Researcher: This site on ATP synthase subunit delta from Breznakia mixes aliphatic side chains with amides and charged groups, on helices and loops. How does a nanobody cover the greasy parts while still giving the polar ones partners?

The target sequence is: MASLAAVRYSQALFELGKEEKKLDVFKKDLENIDNVILENQELSQVLKHPQVEKEDRKAILVKIFKDVDPLIINFLKLLVDRNRFQSIHEIKKDYIHLYNEFNGIEIAYVYSAKSLDDEELSSIVKILEKRFDKKIEVKTRIDETLLAGIRIKVHGEVLDNTIENQMNRMKEQVVKKVL

The starting nanobody is: QVQLQESGGGLVQAGGSLTLSCAVSGLTFRINTIGWFRQAPGKEREFVAAILLSIGFKYYTDSVKGRFTISRDNAKNTVFLQMNSLKPEDTAVYYCAALLPGEGADFINLGSYNYWGQGTQVTVSS

In silico complex, binder last:
């Protein structure tokens, strides 16, 4: 129910972004707005509070997000008018999904015990782009619980030790180095 | 620990003005919201006004809009309630309260507030 309504809002915003040639601006603005709201409980409470007048909620949006594209501000005001502001996170997530599909981008999460240098990241991107025939955007995470190697999560798949010569070692020896 | 102390109450004639102060001390960096509540004799404690400190948002119950103004002194950890055009029905003990971050917190709901002052009496005569 709320998910279906959120999809309609994100689709409408995405079509507007295409028409205005602002897909990147809208993506950046939605990410910023979502982060600010997640980090500020008071702001989140005010924007969703049924006893706070809609005009007061809109005023705080303009005050807080004055560097955001005017079309995005108008979109946020529309969400206030429709009592749908609580869906803003879901709308942002679905917009990012539409954005990535339109641009042929796949997100790969790369976990490693220590920081990867630029050459290692570039090699990972090249391998993944060839494997999936898509642009790959890598997001790195340090996972100190990994004993060795790299874990890659992309397209619903897990690719362990792909870059660090997995084919030279049995997967179980690296993962289960209990012996 | 947060400690709150109200002051500035007293007796005033209808149409008059008073300024209440709420001095806040202790671990004040954790406070999201300062609220004012009041309790008339024989009545339940009710919301009057709040200031949401991180965003500067001020909210008032309908019966005091346009007459009361909440504000803060950035230098002294003090929140004020300026009460103008006072009416006999404004007679009550006024409390300030502090709300800390937490899931489900509601700045209008007295049950959400973690720390309370001892109250100051405001009496408005006809």
């Amino acid at each position: 129910m709320a998910s279906l309504a959120a999809v309609r809002y994100s689709q409408a915003l995405f079509e507007l972004g295409k028409e205005e040639k602002k897909l990147d601006v809208f993506k950046k603005d939605l990410e910023n707005i979502d982060n600010v709201i997640l980090e500020n409980q008071e702001l989140s409470q005010v924007l969703k509070h049924p006893q706070v007048e809609k005009e007061d909620r809109k005023a705080i949006l303009v005050k807080i997000f004055k560097d955001v594209d005017p079309l995005i501000i108008n979109f946020l005001k529309l969400l206030v008018d429709r009592n749908r502001f609580q869906s803003i996170h879901e709308i942002k997530k679905d917009y990012i999904h539409l954005y990535n599909e339109f641009n042929g981008i796949e997100i790969a999460y790369v976990y490693s015990a220590k920081s990867l240098d630029d050459e290692e990241l570039s090699s990972i991107v090249k391998i993944l782009e060839k494997r999936f025939d898509k642009k790959i955007e890598v997001k790195t995470r340090i996972d100190e619980t990994l004993l060795a190697g790299i874990r890659i999560k992309v397209h619903g798949e897990v690719l362990d030790n792909t870059i660090e010569n997995q084919m030279n070692r049995m997967k179980e020896q690296v993962v289960k180095k209990v012996l | 620990q947060v400690q709150l102390q109200e002051s500035g109450g007293g007796l005033v004639q209808a149409g008059g003005s008073l300024t209440l102060s709420c001095a806040v001390s202790g671990l004040t960096f954790r406070i999201n919201t300062i609220g004012w509540f009041r309790q008339a004799p024989g009545k339940e404690r009710e919301f009057v006004a709040a200031i949401l400190l991180s965003i500067g948002f001020k909210y008032y119950t309908d019966s005091v809009k346009g007459r009361f103004t909440i504000s803060r002194d950035n230098a002294k950890n003090t929140v004020f309630l300026q009460m103008n055009s006072l009416k006999p029905e404004d007679t009550a003990v006024y409390y300030c309260a502090a709300l800390l971050p937490g899931e489900g917190a509601d700045f209008i709901n007295l049950g959400s507030y973690n720390y309370w002052g001892q109250g100051t009496q405001v009496t408005v005569s006809s």

Modeller: We can compare mutants, each against the parent, meaning the best design so far. Every structure and effect here is a prediction, with no binding measurements behind it. Numbering runs sequentially along each chain, without an antibody scheme.

Researcher: What does S54A do in CDR2?

Modeller: It is predicted to weaken binding. Binder Ser54 hydrogen-bonds to target Asn40 and Glu42, whereas alanine keeps only a backbone bond to Glu42. Binder Thr33 also loses its bond to Glu42. Extra packing elsewhere apparently cannot make up for the missing hydroxyl.

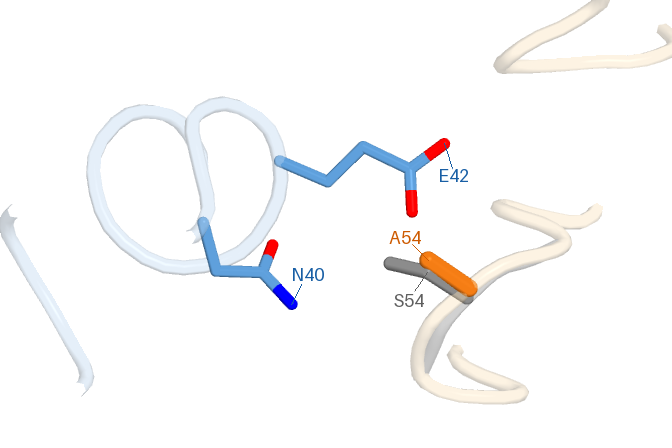
S54A beside target Asn40 and Glu42, with the old side chain gray, the new one orange and target residues blue. Here and below, any dashes link polar atoms that lie close in one sampled model; some don't hold up in repeat predictions, and the text doesn't count them.

Researcher: And D106L/F107N, in CDR3?

Modeller: That is a large predicted loss. In the parent, binder Asp106 hydrogen-bonds to target His49, while Phe107 lies against Gln45 and His49. The mutant cannot be placed reliably. Losing either the polar partner or the aromatic surface could be responsible.

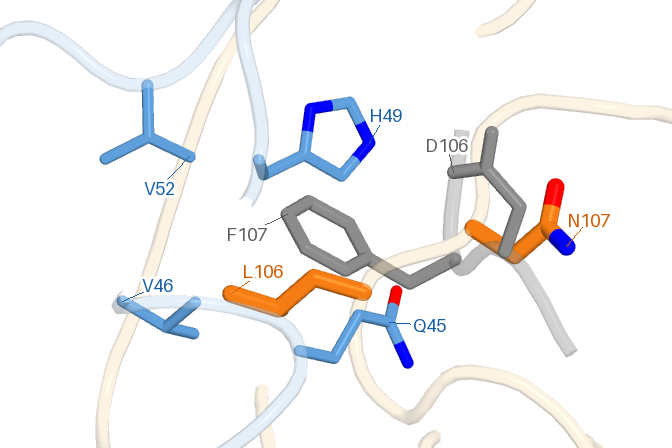
D106L/F107N laid onto the parent's pose, near target Gln45, Val46, His49 and Val52.

Researcher: How does F57W/I108S fare?

Modeller: It is predicted to impair binding severely. Binder Phe57, in CDR2, rests on target Val46, Val52 and Asp56, and Ile108, in CDR3, on His49 and Gln51. No dependable binding arrangement emerges. Tryptophan may be too bulky, or serine may leave too little nonpolar surface.

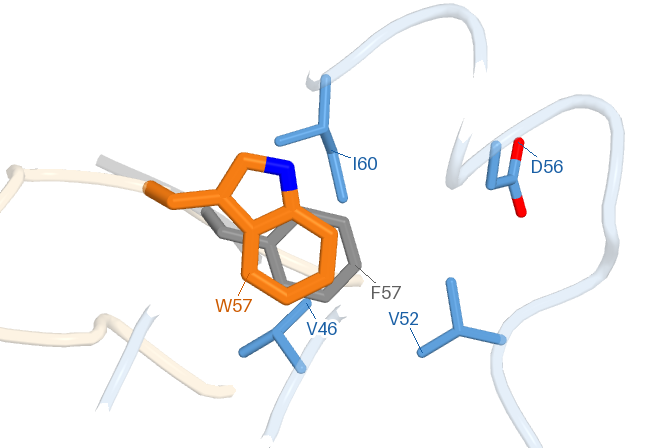
F57W with target Val46, Val52, Asp56 and Ile60.

Researcher: What about F57I/D106S?

Modeller: The pair is predicted to be very damaging, and the mutant's position on the target is uncertain. Isoleucine lacks the flat ring that covers the target's valines, and serine lacks the carboxylate facing target His49. Their effects cannot be separated here.

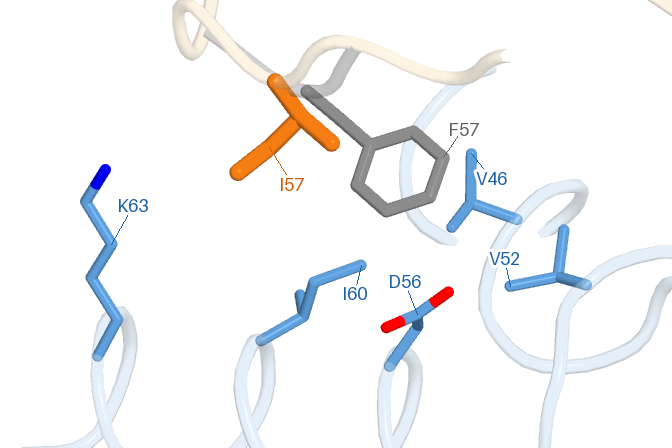
F57I among target Val46, Val52, Asp56, Ile60 and Lys63.

Researcher: What happens with N32Q/L53A, across CDR1 and CDR2?

Modeller: This mutant is predicted to improve binding and becomes the parent. Binder Gln32 contacts target Glu42 as asparagine did, while Ala53 gives up leucine's backbone bond to it. Elsewhere, binder Ala105 loses a backbone bond to target Gln45, but Ile55 gains contact with target Val46, Phe57 with Ile60, and Phe107 with Val52. Better hydrophobic seating may contribute, though neither substitution can take sole credit.

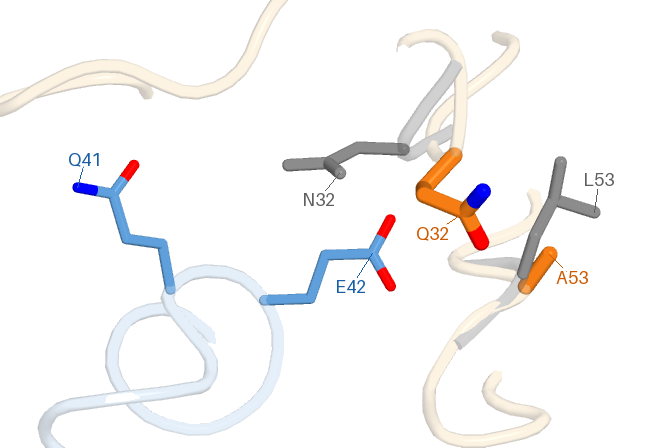
N32Q/L53A beside target Gln41 and Glu42.

Researcher: And L52K/P101I, in CDR2 and CDR3?

Modeller: It is predicted to destabilize the complex greatly. Binder Leu52 sits against target Glu42, and Pro101 only grazes Gln41. Although lysine could pair with glutamate, no trustworthy pose results. Lost leucine packing or a loosened CDR3 might explain that.

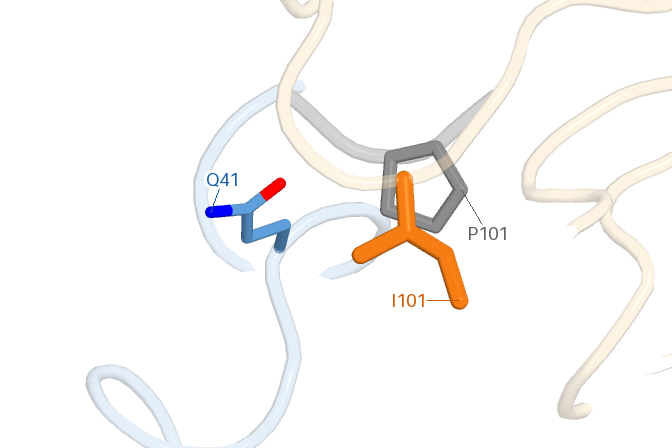
P101I laid onto the parent's pose, near target Gln41.

Researcher: What comes of S54D/G102A?

Modeller: A large loss is predicted. Binder Asp54 loses serine's side-chain bonds and puts a negative charge near target Glu42, which probably repels it. Ala102, in CDR3, loses glycine's backbone bond to target Gln41. Binder Ile55 also loses its bond to target Lys63, and Tyr59 its packing against Gln51.

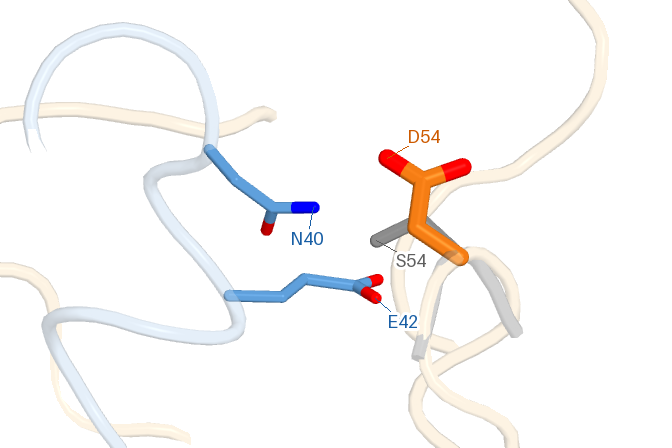
S54D next to target Asn40 and Glu42.

Researcher: And S54Y?

Modeller: It is predicted to weaken binding sharply, leaving no credible pose. Tyrosine has a hydroxyl, but holds it much farther from the backbone. Taken with the alanine result, this suggests that target Asn40 and Glu42 suit a donor that is also small.

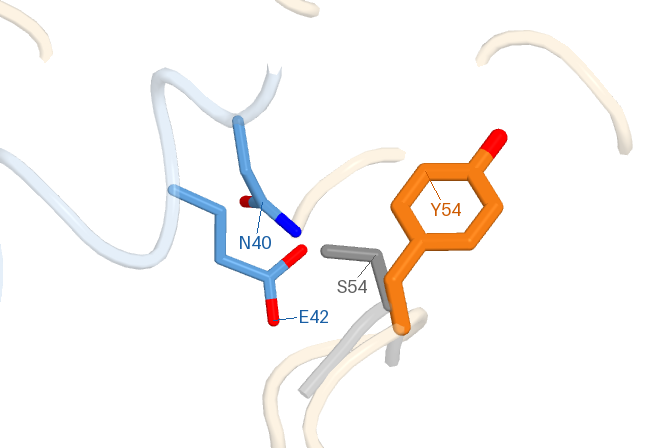
S54Y with target Asn40 and Glu42.

Researcher: What does G56A/F57L do to CDR2?

Modeller: It is predicted to be highly damaging. In the parent, binder Gly56 just brushes target Lys63, and Phe57 covers Val46, Val52 and Ile60. The mutant's placement is unresolved. Leucine may fill that patch less well than a ring, but alanine could also disturb the turn.

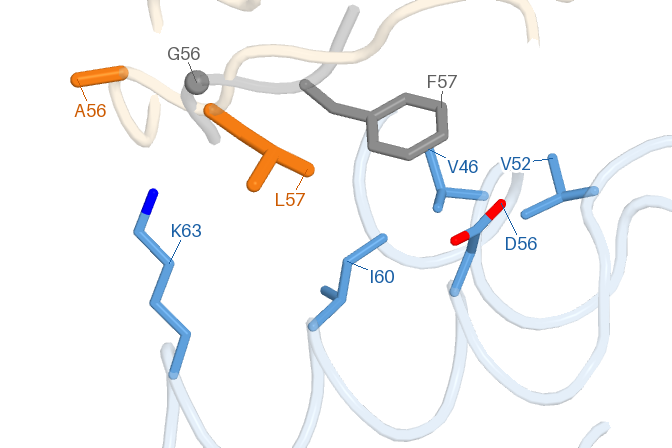
G56A/F57L near target Val46, Val52, Asp56, Ile60 and Lys63.

Researcher: How about E103P, in CDR3?

Modeller: It is predicted to stabilize the complex, so it is carried forward. Both glutamate and proline make only glancing contact with target Gln41, so the contacts do not explain the gain. Proline may help hold the loop in its bound shape.

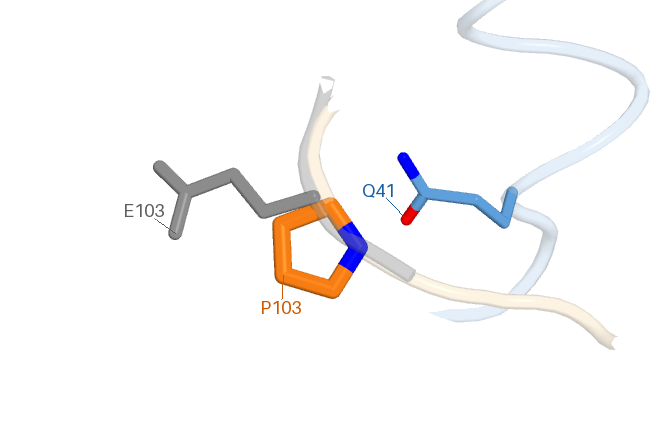
E103P beside target Gln41.

Researcher: And I55P, in CDR2?

Modeller: This substitution is predicted to impair binding greatly. Binder Ile55 nestles against target Glu42, Leu43, Val46 and Ile64, and its backbone bonds to Lys63. The mutant has no well-defined pose. Proline has less reach and constrains the backbone, so it probably spoils that fit.

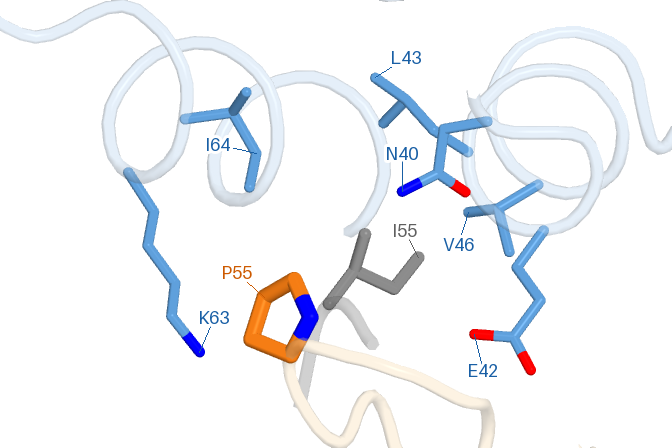
I55P laid onto the parent's pose, among target Glu42, Leu43, Val46, Lys63 and Ile64.

Researcher: What does P103N give?

Modeller: A predicted loss, so proline stays. Binder Asn103 gains a backbone hydrogen bond to target Gln41, which proline hardly reaches. An added bond is therefore no guarantee of improvement. Proline's rigidity could explain why it outdoes both asparagine and glutamate.

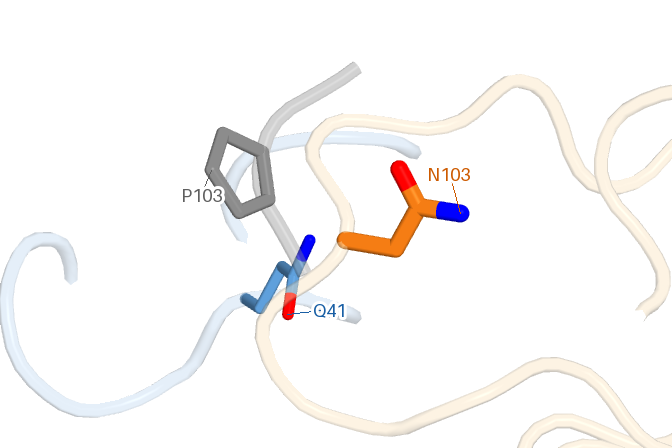
P103N near target Gln41.

Researcher: What about Y59S/D106T?

Modeller: Together they are predicted to destabilize the complex substantially. Binder Tyr59, in CDR2, bonds to the backbone of target Gln51 and lies against Gln51 and Val52, whereas serine makes no lasting contact. Thr106 keeps the bond to target His49, but binder Phe107 and Ile108 lose their packing there. Both substitutions may contribute.

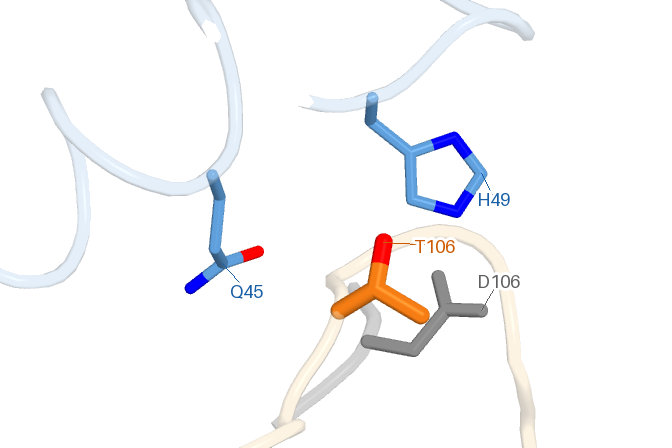
D106T with target Gln45 and His49.

Researcher: And Y59W?

Modeller: It is predicted to be damaging. Tryptophan still contacts target Gln51 and Val52 and also reaches target Asp56, but the bond to the Gln51 backbone disappears. The larger ring seems a poor trade for tyrosine's well-placed hydroxyl.

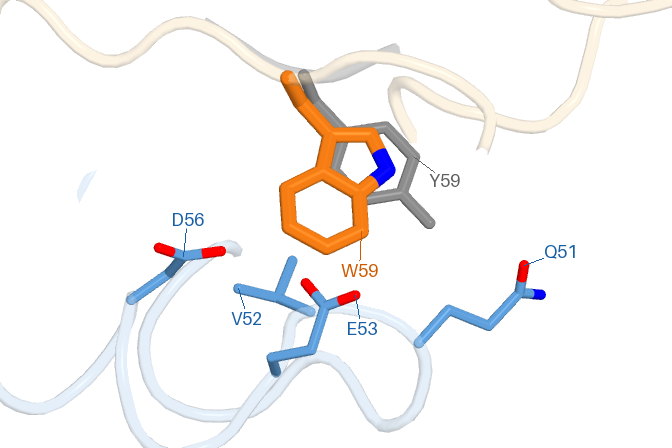
Y59W beside target Gln51, Val52, Glu53 and Asp56.

Researcher: How does G56D/G102R fare?

Modeller: It is predicted to be advantageous and becomes the parent. Binder Asp56 makes a backbone bond to target Lys63, which glycine only brushed. Their opposite charges might help too. Binder Arg102 loses glycine's backbone bond to target Gln41, but neighbouring Pro101 now settles against target Glu42, and Pro103 against Gln41. The gain belongs to the pair.

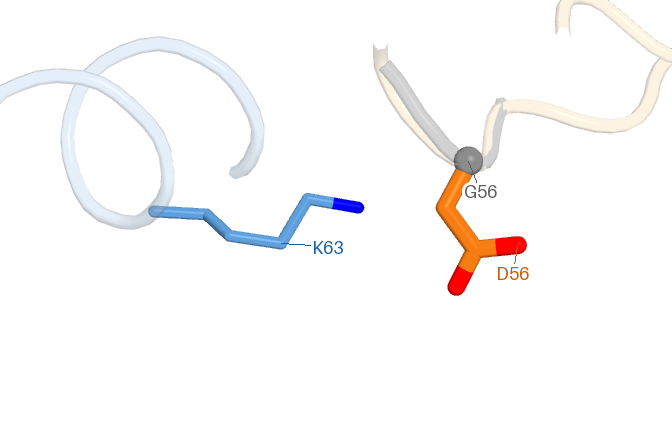
G56D next to target Lys63.

Researcher: What happens with L52K/F107Y?

Modeller: Binding is predicted to weaken greatly, and the pose becomes unreliable. Lysine replaces the leucine against target Glu42, while tyrosine adds a hydroxyl to a ring lying on target Gln45, His49 and Val52. Both mutants containing L52K fare badly, which casts suspicion on it without clearing tyrosine.

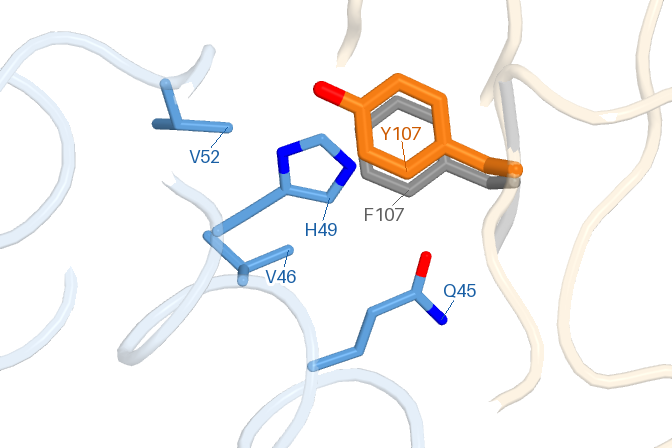
F107Y laid onto the parent's pose, near target Gln45, Val46, His49 and Val52.

Researcher: And I55W/D106S?

Modeller: That is a large predicted loss, with no convincing placement on the target. Tryptophan may overcrowd the space isoleucine fills beside target Leu43, Val46 and Ile64, while serine may not reach His49 as aspartate does. Either could account for it.

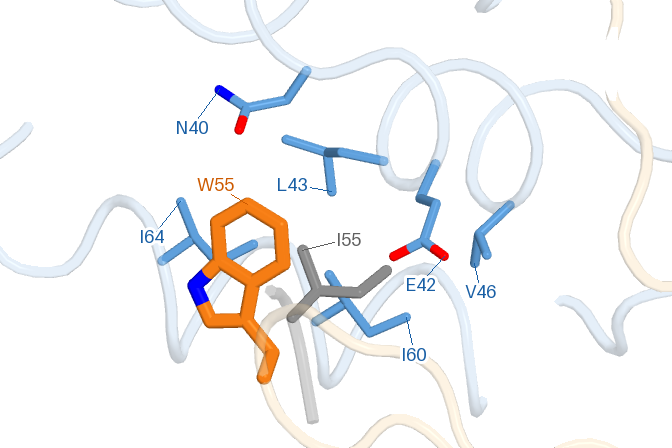
I55W among target Glu42, Leu43, Val46, Ile60 and Ile64.

Researcher: Where does that leave the design?

Modeller: The best design carries N32Q/L53A/G56D/G102R/E103P. It is predicted to bind far better than the starting nanobody, with moderate confidence in the modelled interface.

Its sequence is: QVQLQESGGGLVQAGGSLTLSCAVSGLTFRIQTIGWFRQAPGKEREFVAAILASIDFKYYTDSVKGRFTISRDNAKNTVFLQMNSLKPEDTAVYYCAALLPRPGADFINLGSYNYWGQGTQVTVSS

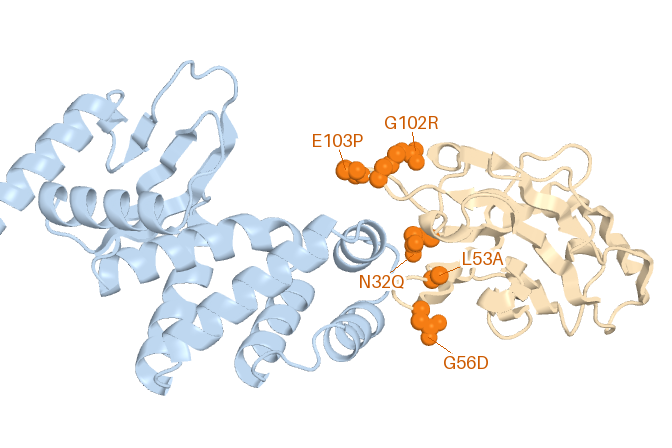
The whole final complex, with the target pale blue, the binder pale orange and side chains that differ from the start as orange spheres.

Researcher: So what does this target want from a binder?

Modeller: The predictions favor a hydrophobic centre with precisely placed polar partners around it. On the binder, Ile55 supplies a branched aliphatic side chain for target Leu43, Val46 and Ile64, and Phe57 a flat ring for Val46, Val52 and Ile60. Binder Ser54 offers a small hydroxyl to target Asn40 and Glu42, supported at Glu42 by Thr33 and Leu52. Binder Tyr59 combines a ring with a bond to the target's Gln51 backbone. Around target His49, the favored binder set is polar Asp106, aromatic Phe107 and aliphatic Ile108, although the evidence for these, as for Leu52 and Phe57, comes only from paired substitutions.

The predicted gains arise at the margins, from proline at binder position 103 and the pairs at 32/53 and 56/102. The predictions argue against removing the hydroxyl or adding bulk at 54, proline at 55 and tryptophan at 59. Less firmly, they also discourage negative charge beside target Glu42, lysine at binder position 52, and reshaping the central hydrophobic side chains.